# Side-chain swaps in an antibody Fv against HypC

The target was the hydrogenase maturation protein HypC from Actinomycetes: MCLGELAEVVEAPDGHTALVLARGRTTRVSLLTLDGAVAPGDWLLCHSGFALRRISPQEAHDAAALRATAPDTTPADVTTREEGP

The starting Fv, numbered sequentially along each chain, was: VH: DVQLQESGPSLVKPSQTLSLTCSVTGDSIDKLRVSWIRKFPGNRLEYMGYVTSIDETFYNPSLKSRISITRDTSKNQYYLDLNSVTTEDTATYYCANNSGEYWGQGTLVTVSA VL: DIVLTQSPATLSVTPGNSVSLSCRASQSVEEFVHWYQQKSHESPRLLIKFTTTRLSGIPSRFSGSGSGTDFTLSINSVETEDFGMYFCQQLSIVPFTFGGGTKLEIK

Backbone model:
Amino acid sequence: MCLGELAEVVEAPDGHTALVLARGRTTRVSLLTLDGAVAPGDWLLCHSGFALRRISPQEAHDAAALRATAPDTTPADVTTREEGP
Amino acid sequence: DVQLQESGPSLVKPSQTLSLTCSVTGDSIDKLRVSWIRKFPGNRLEYMGYVTSIDETFYNPSLKSRISITRDTSKNQYYLDLNSVTTEDTATYYCANNSGEYWGQGTLVTVSA
Amino acid sequence: DIVLTQSPATLSVTPGNSVSLSCRASQSVEEFVHWYQQKSHESPRLLIKFTTTRLSGIPSRFSGSGSGTDFTLSINSVETEDFGMYFCQQLSIVPFTFGGGTKLEIK
């Protein structure tokens, strides 16, 4: 099972979807399974096009630091990696 | 009321580092993401990059080894460093929030011997 | 990098007439395109976000359409204050590139 992807809210035009940025890519995610509103700058854990939960900036920072211990490539075409606990 | 303002030197010599500050008022940079964009003579816009509230950086690959974007939340500021400049780096430099709704006034930086 | 090609480079129009400005992407950017106006000695002004959403305070004569690779900014009944440069920007993937611009000028 893939774990969620860290994503920052870019735009929240309604209560149903949000545009998020993860690893340099903009995607649309459903808010169907998330309680409460989101706003630009919020961090989310997303999976399969859904926002699973809101995470604090500290949680996002800690998760990103753990994921940074894996090999990384940074060409214009960013390769998505799965990250596990 | 959100405002962005660029500051820094207007003249930089080749091979030096161009350093600019984007000061943000009216919102916290924990919530307001800012990108750096420059406009060359001839009206060409180039996206440079940004840094997230968790210090992840996203840079234009054309600038990859020369650019550094950082932030200081206590001062509510973003910073741009561009190393090893040449006359081709002469441009008006802007900071803008990532939605594009708020732009600074822009600051012209001339790179000249 | 995603290349955005704007056409025409210059568009001359008599006030009161309608125009369409084209932005074409080198690969799909879905609906993630912004449109800006920039007048001389000013910063860019966001008109339309994400292809179709007009910002508050932007006159209703501005509208955006398109998807994927082909995008259009339409200005119905151009007014004298509309002359200037227009840029598209894609927000699909970093670097969030801009088009080369279209200059809208009085005929």

All structures and effects described here are computational predictions, and real binding may differ.

## Light-chain Ile93Glu

Ile93Glu against the starting design was a tie in predicted binding. In CDR-L3, isoleucine had packed against target Arg25, whereas glutamate only grazed Gly24 and Arg25, forming no salt bridge. The starting design remained the incumbent.

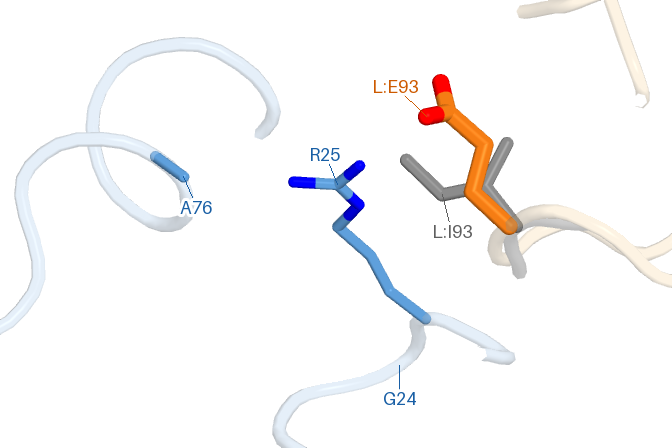
Light-chain Ile93Glu near target Gly24 and Arg25, with the old side chain gray, the new one orange and target residues blue. In every panel, a dashed line is a polar contact in that particular model; a bond that most other predictions lack is treated as absent in the text.

## Light-chain Phe50Leu

The verdict on Phe50Leu was essentially unchanged predicted binding. This CDR-L2 phenylalanine had rested on target Glu11 and Leu19. Leucine kept only the hydrophobic contact with Leu19, which apparently sufficed. The swap was not adopted.

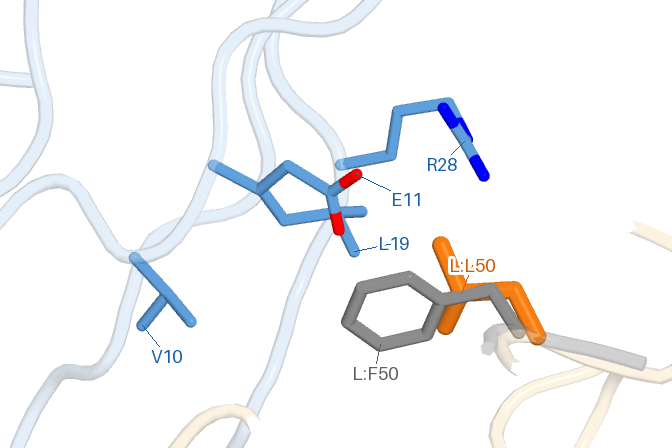
Light-chain Phe50Leu with target Val10, Glu11, Leu19 and Arg28.

## Heavy-chain Ser53Asn, Asp55Leu and Glu56Val

Together, Ser53Asn, Asp55Leu and Glu56Val improved predicted binding. In CDR-H2, Asn53 kept serine's hydrogen bond to target Trp43 and added one to the Gly41 backbone. Position 55 made no stable contact before or after, and position 56 stayed peripheral.

As the pose shifted, heavy-chain Tyr50 gained a hydrogen bond to target Glu8, and heavy-chain Phe58 settled against target Leu21. The new contacts may have helped, as may removing two negative charges near an acidic target, but no swap could be credited alone. This variant became the incumbent.

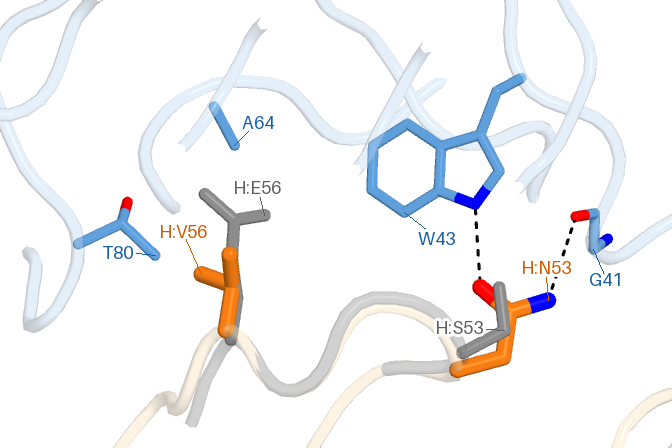
Heavy-chain Ser53Asn and Glu56Val with target Gly41, Trp43, Ala64 and Thr80.

## Heavy-chain Ile54Arg

For Ile54Arg, the predicted binding verdict was strongly unfavorable. This CDR-H2 isoleucine had nestled against target Trp43, Pro57, Ala60 and His61, and with arginine the complex could not be modelled reliably. A long, charged side chain probably suited that largely nonpolar patch poorly.

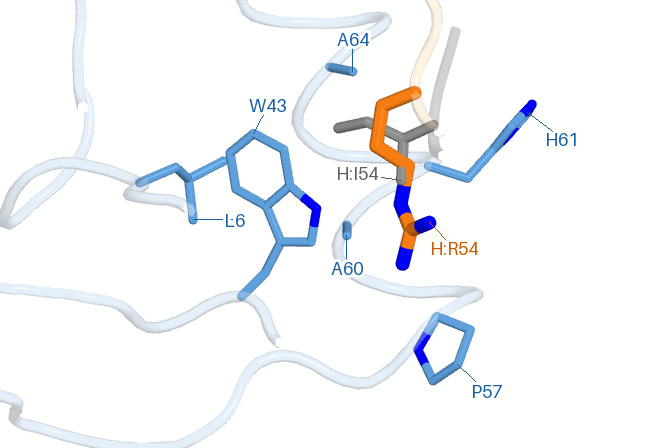
Heavy-chain Ile54Arg with target Trp43, Pro57, Ala60 and His61.

## Light-chain Phe50Ile

Phe50Ile appeared inconsequential for predicted binding and was set aside. Like leucine, isoleucine kept the contact with target Leu19 and gave up Glu11, again suggesting that the aromatic ring was dispensable.

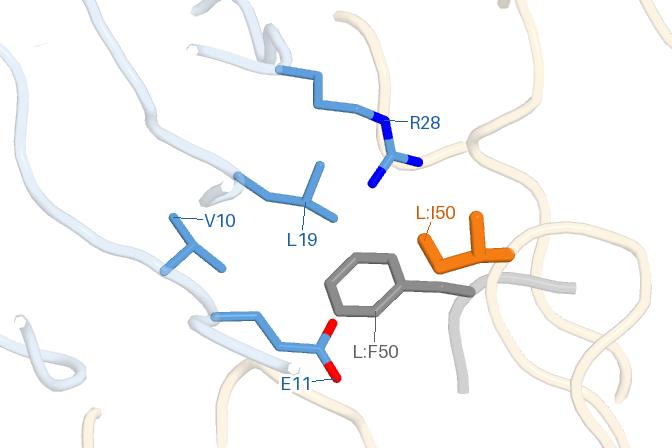
Light-chain Phe50Ile with target Val10, Glu11, Leu19 and Arg28.

## Heavy-chain Arg33Leu, Ile54Lys and Tyr59Asn

Arg33Leu, Ile54Lys and Tyr59Asn against the incumbent gave the incumbent a large predicted advantage. No dependable pose emerged. The swaps removed the salt bridge from CDR-H1 Arg33 to target Glu8, again placed a charge at position 54, and replaced a tyrosine with no lasting target contact. The first two were plausible causes, but their effects could not be separated.

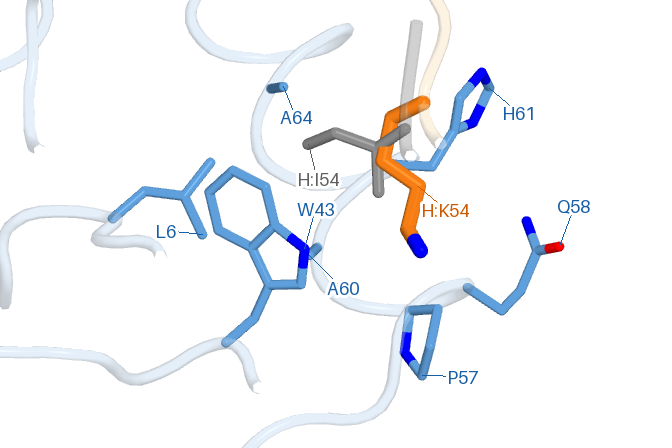
Heavy-chain Ile54Lys, laid onto the earlier design's pose, with target Trp43, Pro57, Ala60 and His61.

## Heavy-chain Tyr59Leu

The verdict on Tyr59Leu was little change in expected binding. Neither side chain at this CDR-H2 position engaged the target consistently, which probably explained the tolerance. The incumbent stayed.

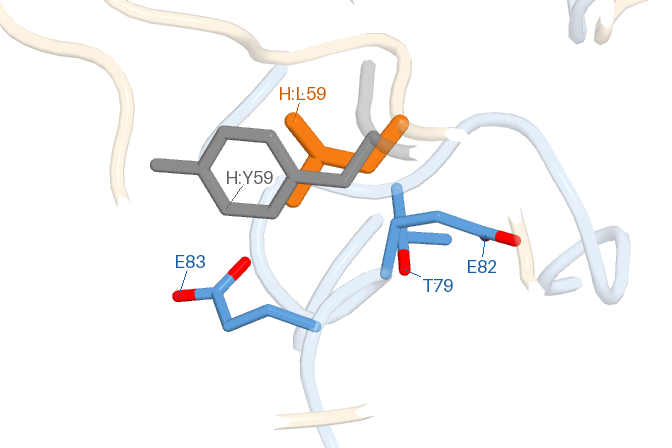
Heavy-chain Tyr59Leu with target Thr79, Glu82 and Glu83.

## Light-chain Ile93Val

Ile93Val had no clear effect on predicted binding and was not kept. The shorter valine only brushed target Gly24 and Arg25, so isoleucine's packing on Arg25 seemed to contribute little in this incumbent.

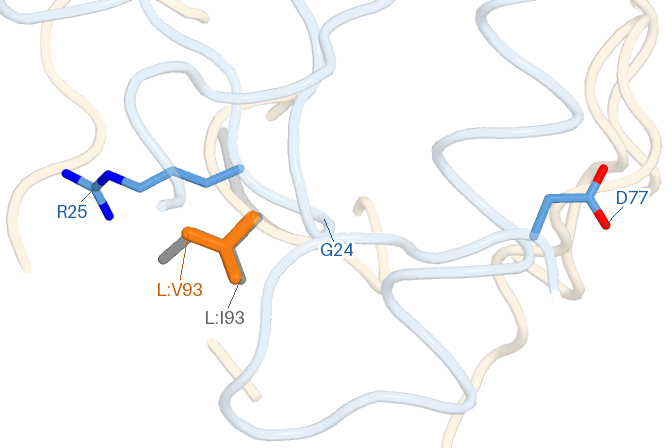
Light-chain Ile93Val with target Gly24, Arg25 and Asp77.

## Light-chain Phe32His

Looking at Phe32His, the computed binding verdict was unfavorable. In CDR-L1, histidine preserved phenylalanine's packing on target Leu19 and Thr26 and added a hydrogen bond to the Thr26 backbone. However, the pose moved, and heavy-chain Asn53 lost its bond to target Gly41. The more polar ring may have been a poorer partner for Leu19.

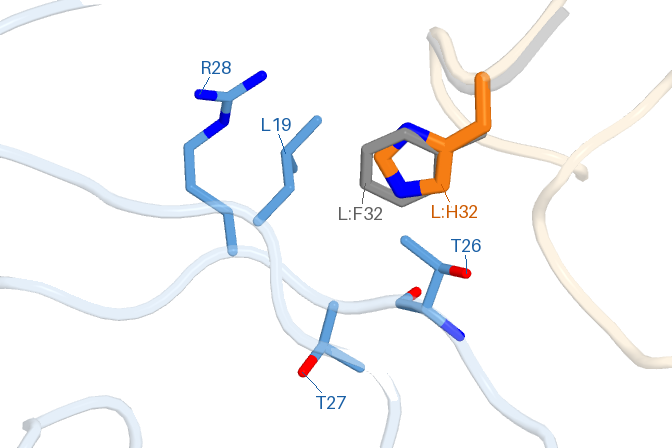
Light-chain Phe32His with target Leu19, Thr26, Thr27 and Arg28.

## Heavy-chain Thr52Ile

Thr52Ile appeared detrimental to predicted binding. Both residues packed on target Trp43, but the pose changed. Heavy-chain Tyr50 lost its hydrogen bond to target Glu8, and heavy-chain Asn53 lost its bonds to target Gly41 and Trp43. Heavy-chain Leu55 did reach target Ala65, yet the bulkier, nonpolar isoleucine seemed to unsettle the polar contacts around it.

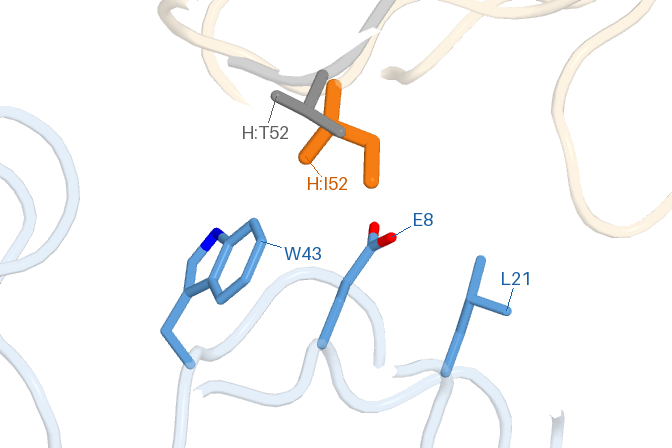
Heavy-chain Thr52Ile with target Glu8, Leu21 and Trp43, the old binder laid onto the new pose.

## Heavy-chain Ser99Asn

Ser99Asn against the incumbent gave the variant the predicted advantage. The CDR-H3 serine had made no persistent contact, whereas asparagine, in an adjusted pose, hydrogen-bonded to the backbone of target Val10. Its longer reach likely let it use a polar group on that strand. This variant became the incumbent.

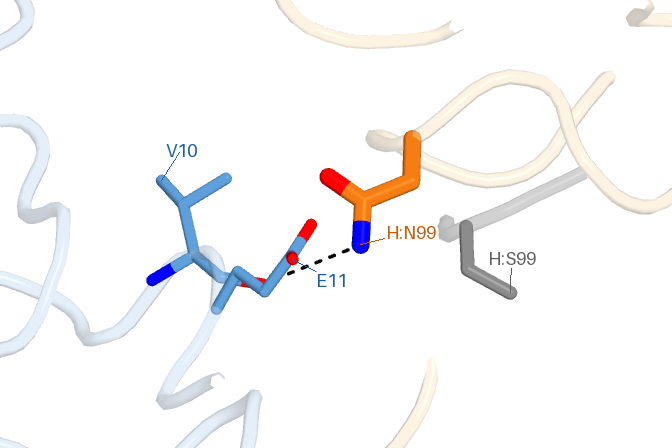
Heavy-chain Ser99Asn with target Val10 and Glu11.

## Heavy-chain Arg33Glu and Asn53Trp, light-chain Phe32Leu

The verdict on Arg33Glu, Asn53Trp and Phe32Leu was reduced predicted binding. In a shifted pose, heavy-chain Glu33 put a like charge beside target Glu8, replacing a salt bridge. Heavy-chain Trp53 bonded to the target Gly41 backbone and packed on Pro57, but lacked the bond to Trp43. Light-chain Leu32 still touched target Leu19 and Thr26. The charge reversal was a reasonable suspect, though it was not tested alone.

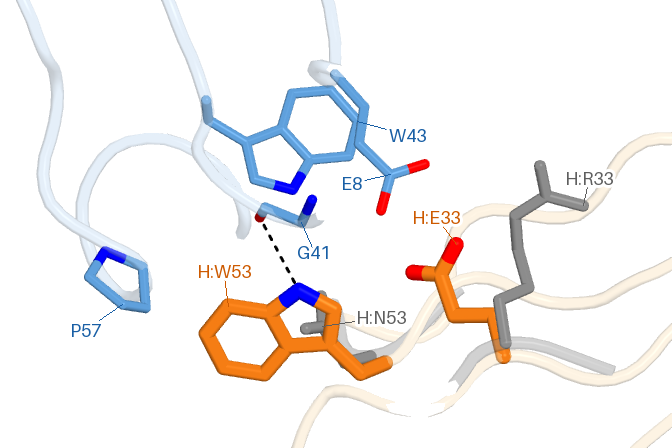
Heavy-chain Arg33Glu and Asn53Trp with target Glu8, Gly41, Trp43 and Pro57, the old binder laid onto the new pose.

## Light-chain Ile93Glu

Applied to the current incumbent, Ile93Glu weakened predicted binding. Glutamate now retained the packing on target Arg25 and added a salt bridge as the pose moved. These contacts did not explain the loss. The same swap had been neutral earlier, so its effect seemed to depend on the surrounding design.

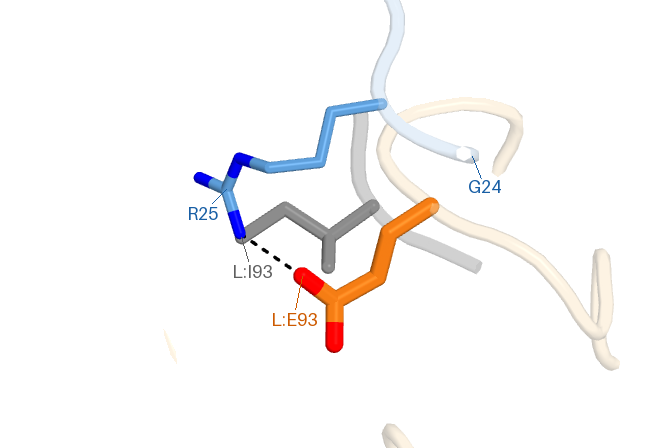
Light-chain Ile93Glu with target Gly24 and Arg25.

## Light-chain Phe96Ser

For Phe96Ser, the modelled binding verdict was unfavorable. The CDR-L3 phenylalanine had covered target Leu21, while serine made no stable contact. The pose shifted, and heavy-chain Tyr50 also left Leu21, although heavy-chain Leu55 met target Arg81. Uncovering the hydrophobic leucine was the likely cost.

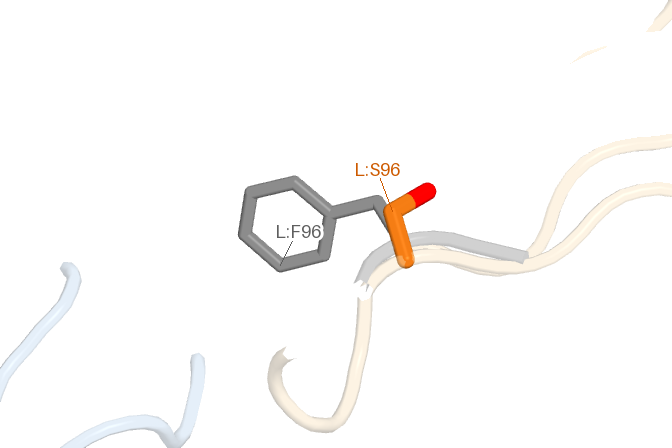
Light-chain Phe96Ser, the old binder laid onto the new pose, with no target residue close enough to be drawn.

## Light-chain Thr53Lys

Thr53Lys appeared neutral for predicted binding, despite a change in pose. This CDR-L2 threonine had no regular target partner, and lysine merely skimmed target Pro13 without pairing its charge. The swap was dropped.

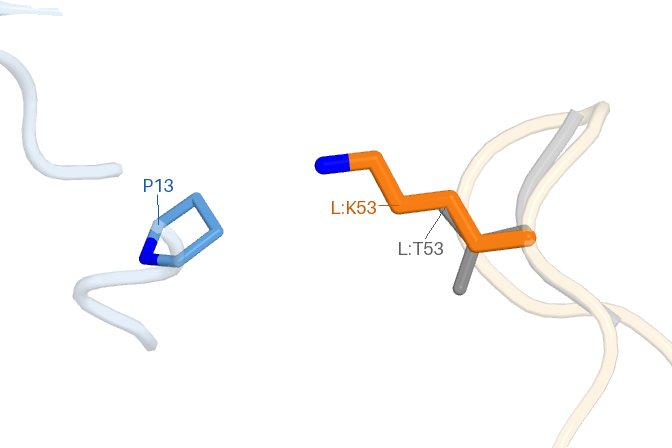
Light-chain Thr53Lys with target Pro13.

## Light-chain Ile93Tyr

Ile93Tyr against the incumbent favored the incumbent in predicted binding. Tyrosine kept the packing on target Arg25 and added a hydrogen bond, while the altered pose gave light-chain Glu30 a salt bridge to the same arginine. Again, extra polar contacts with Arg25 accompanied a loss that they did not explain.

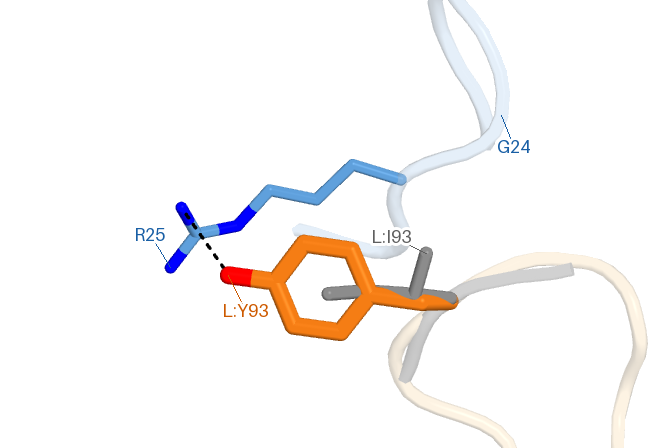
Light-chain Ile93Tyr with target Gly24 and Arg25.

## Heavy-chain Thr52Asp

The verdict on Thr52Asp was improved predicted binding. Aspartate packed on target Trp43 as threonine had, but brought a like charge close to Glu8. The pose shifted so that heavy-chain Lys31 packed on target Gly41 and formed a salt bridge with Asp42, while heavy-chain Leu55 reached target His61. These indirect gains may have outweighed the repulsion, and the variant became the incumbent.

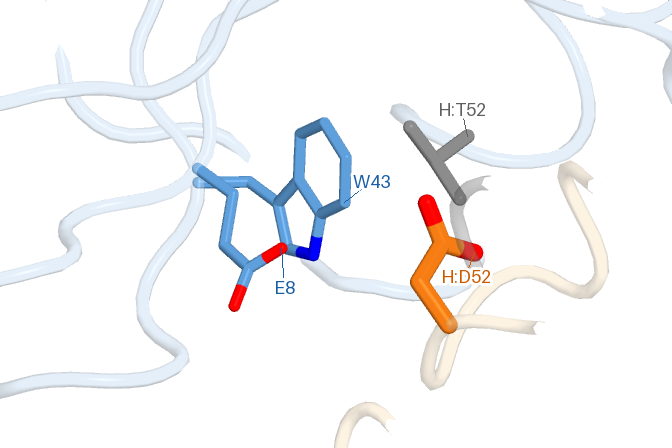
Heavy-chain Thr52Asp with target Glu8 and Trp43.

## The final design

The best design carried heavy-chain Thr52Asp, Ser53Asn, Asp55Leu, Glu56Val and Ser99Asn, with the light chain unchanged. It was predicted to bind far better than the start, through a confidently modelled interface.

Its sequence was: VH: DVQLQESGPSLVKPSQTLSLTCSVTGDSIDKLRVSWIRKFPGNRLEYMGYVDNILVTFYNPSLKSRISITRDTSKNQYYLDLNSVTTEDTATYYCANNNGEYWGQGTLVTVSA VL: DIVLTQSPATLSVTPGNSVSLSCRASQSVEEFVHWYQQKSHESPRLLIKFTTTRLSGIPSRFSGSGSGTDFTLSINSVETEDFGMYFCQQLSIVPFTFGGGTKLEIK

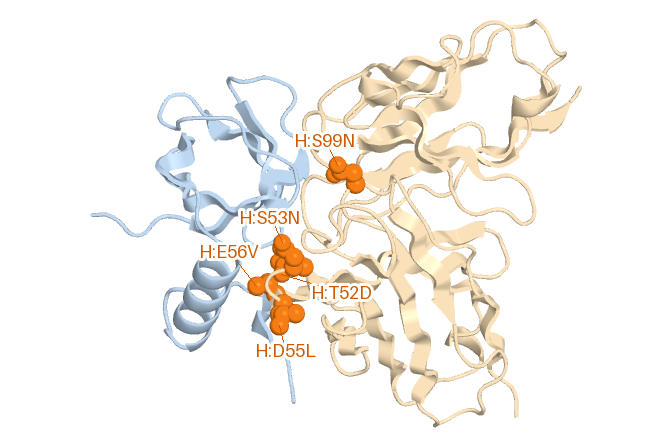
The final complex, with the target pale blue, the binder pale orange and side chains that differ from the start as orange spheres.

## What HypC wants from a binder

The predictions favored hydrophobic cover for two patches: heavy-chain Ile54 against target Trp43, Pro57, Ala60 and His61, and light-chain Phe96 with heavy-chain Tyr50 over target Leu21. Beside target Leu19, light-chain position 32 preferred phenylalanine to histidine, while light-chain position 50 accepted phenylalanine, leucine or isoleucine.

Among polar residues, they favored heavy-chain Asp52 and Asn53 beside target Trp43, and heavy-chain Asn99 reaching the target Val10 backbone. The final model paired heavy-chain Arg33 and Lys31 with target Glu8 and Asp42, and light-chain Lys49 and Glu31 with target Glu11 and Arg28. It also kept backbone hydrogen bonds from CDR-L3 to target Gly24 and Thr26. None of those salt bridges or CDR-L3 bonds was tested in isolation.

The predictions argued against a positive charge at heavy-chain 54, isoleucine at heavy-chain 52, serine at light-chain 96 and, less conclusively, losing heavy-chain Arg33. Extra polar contacts from light-chain 93 to target Arg25 brought no predicted benefit, so a new bond was best judged alongside what happened across the rest of the interface.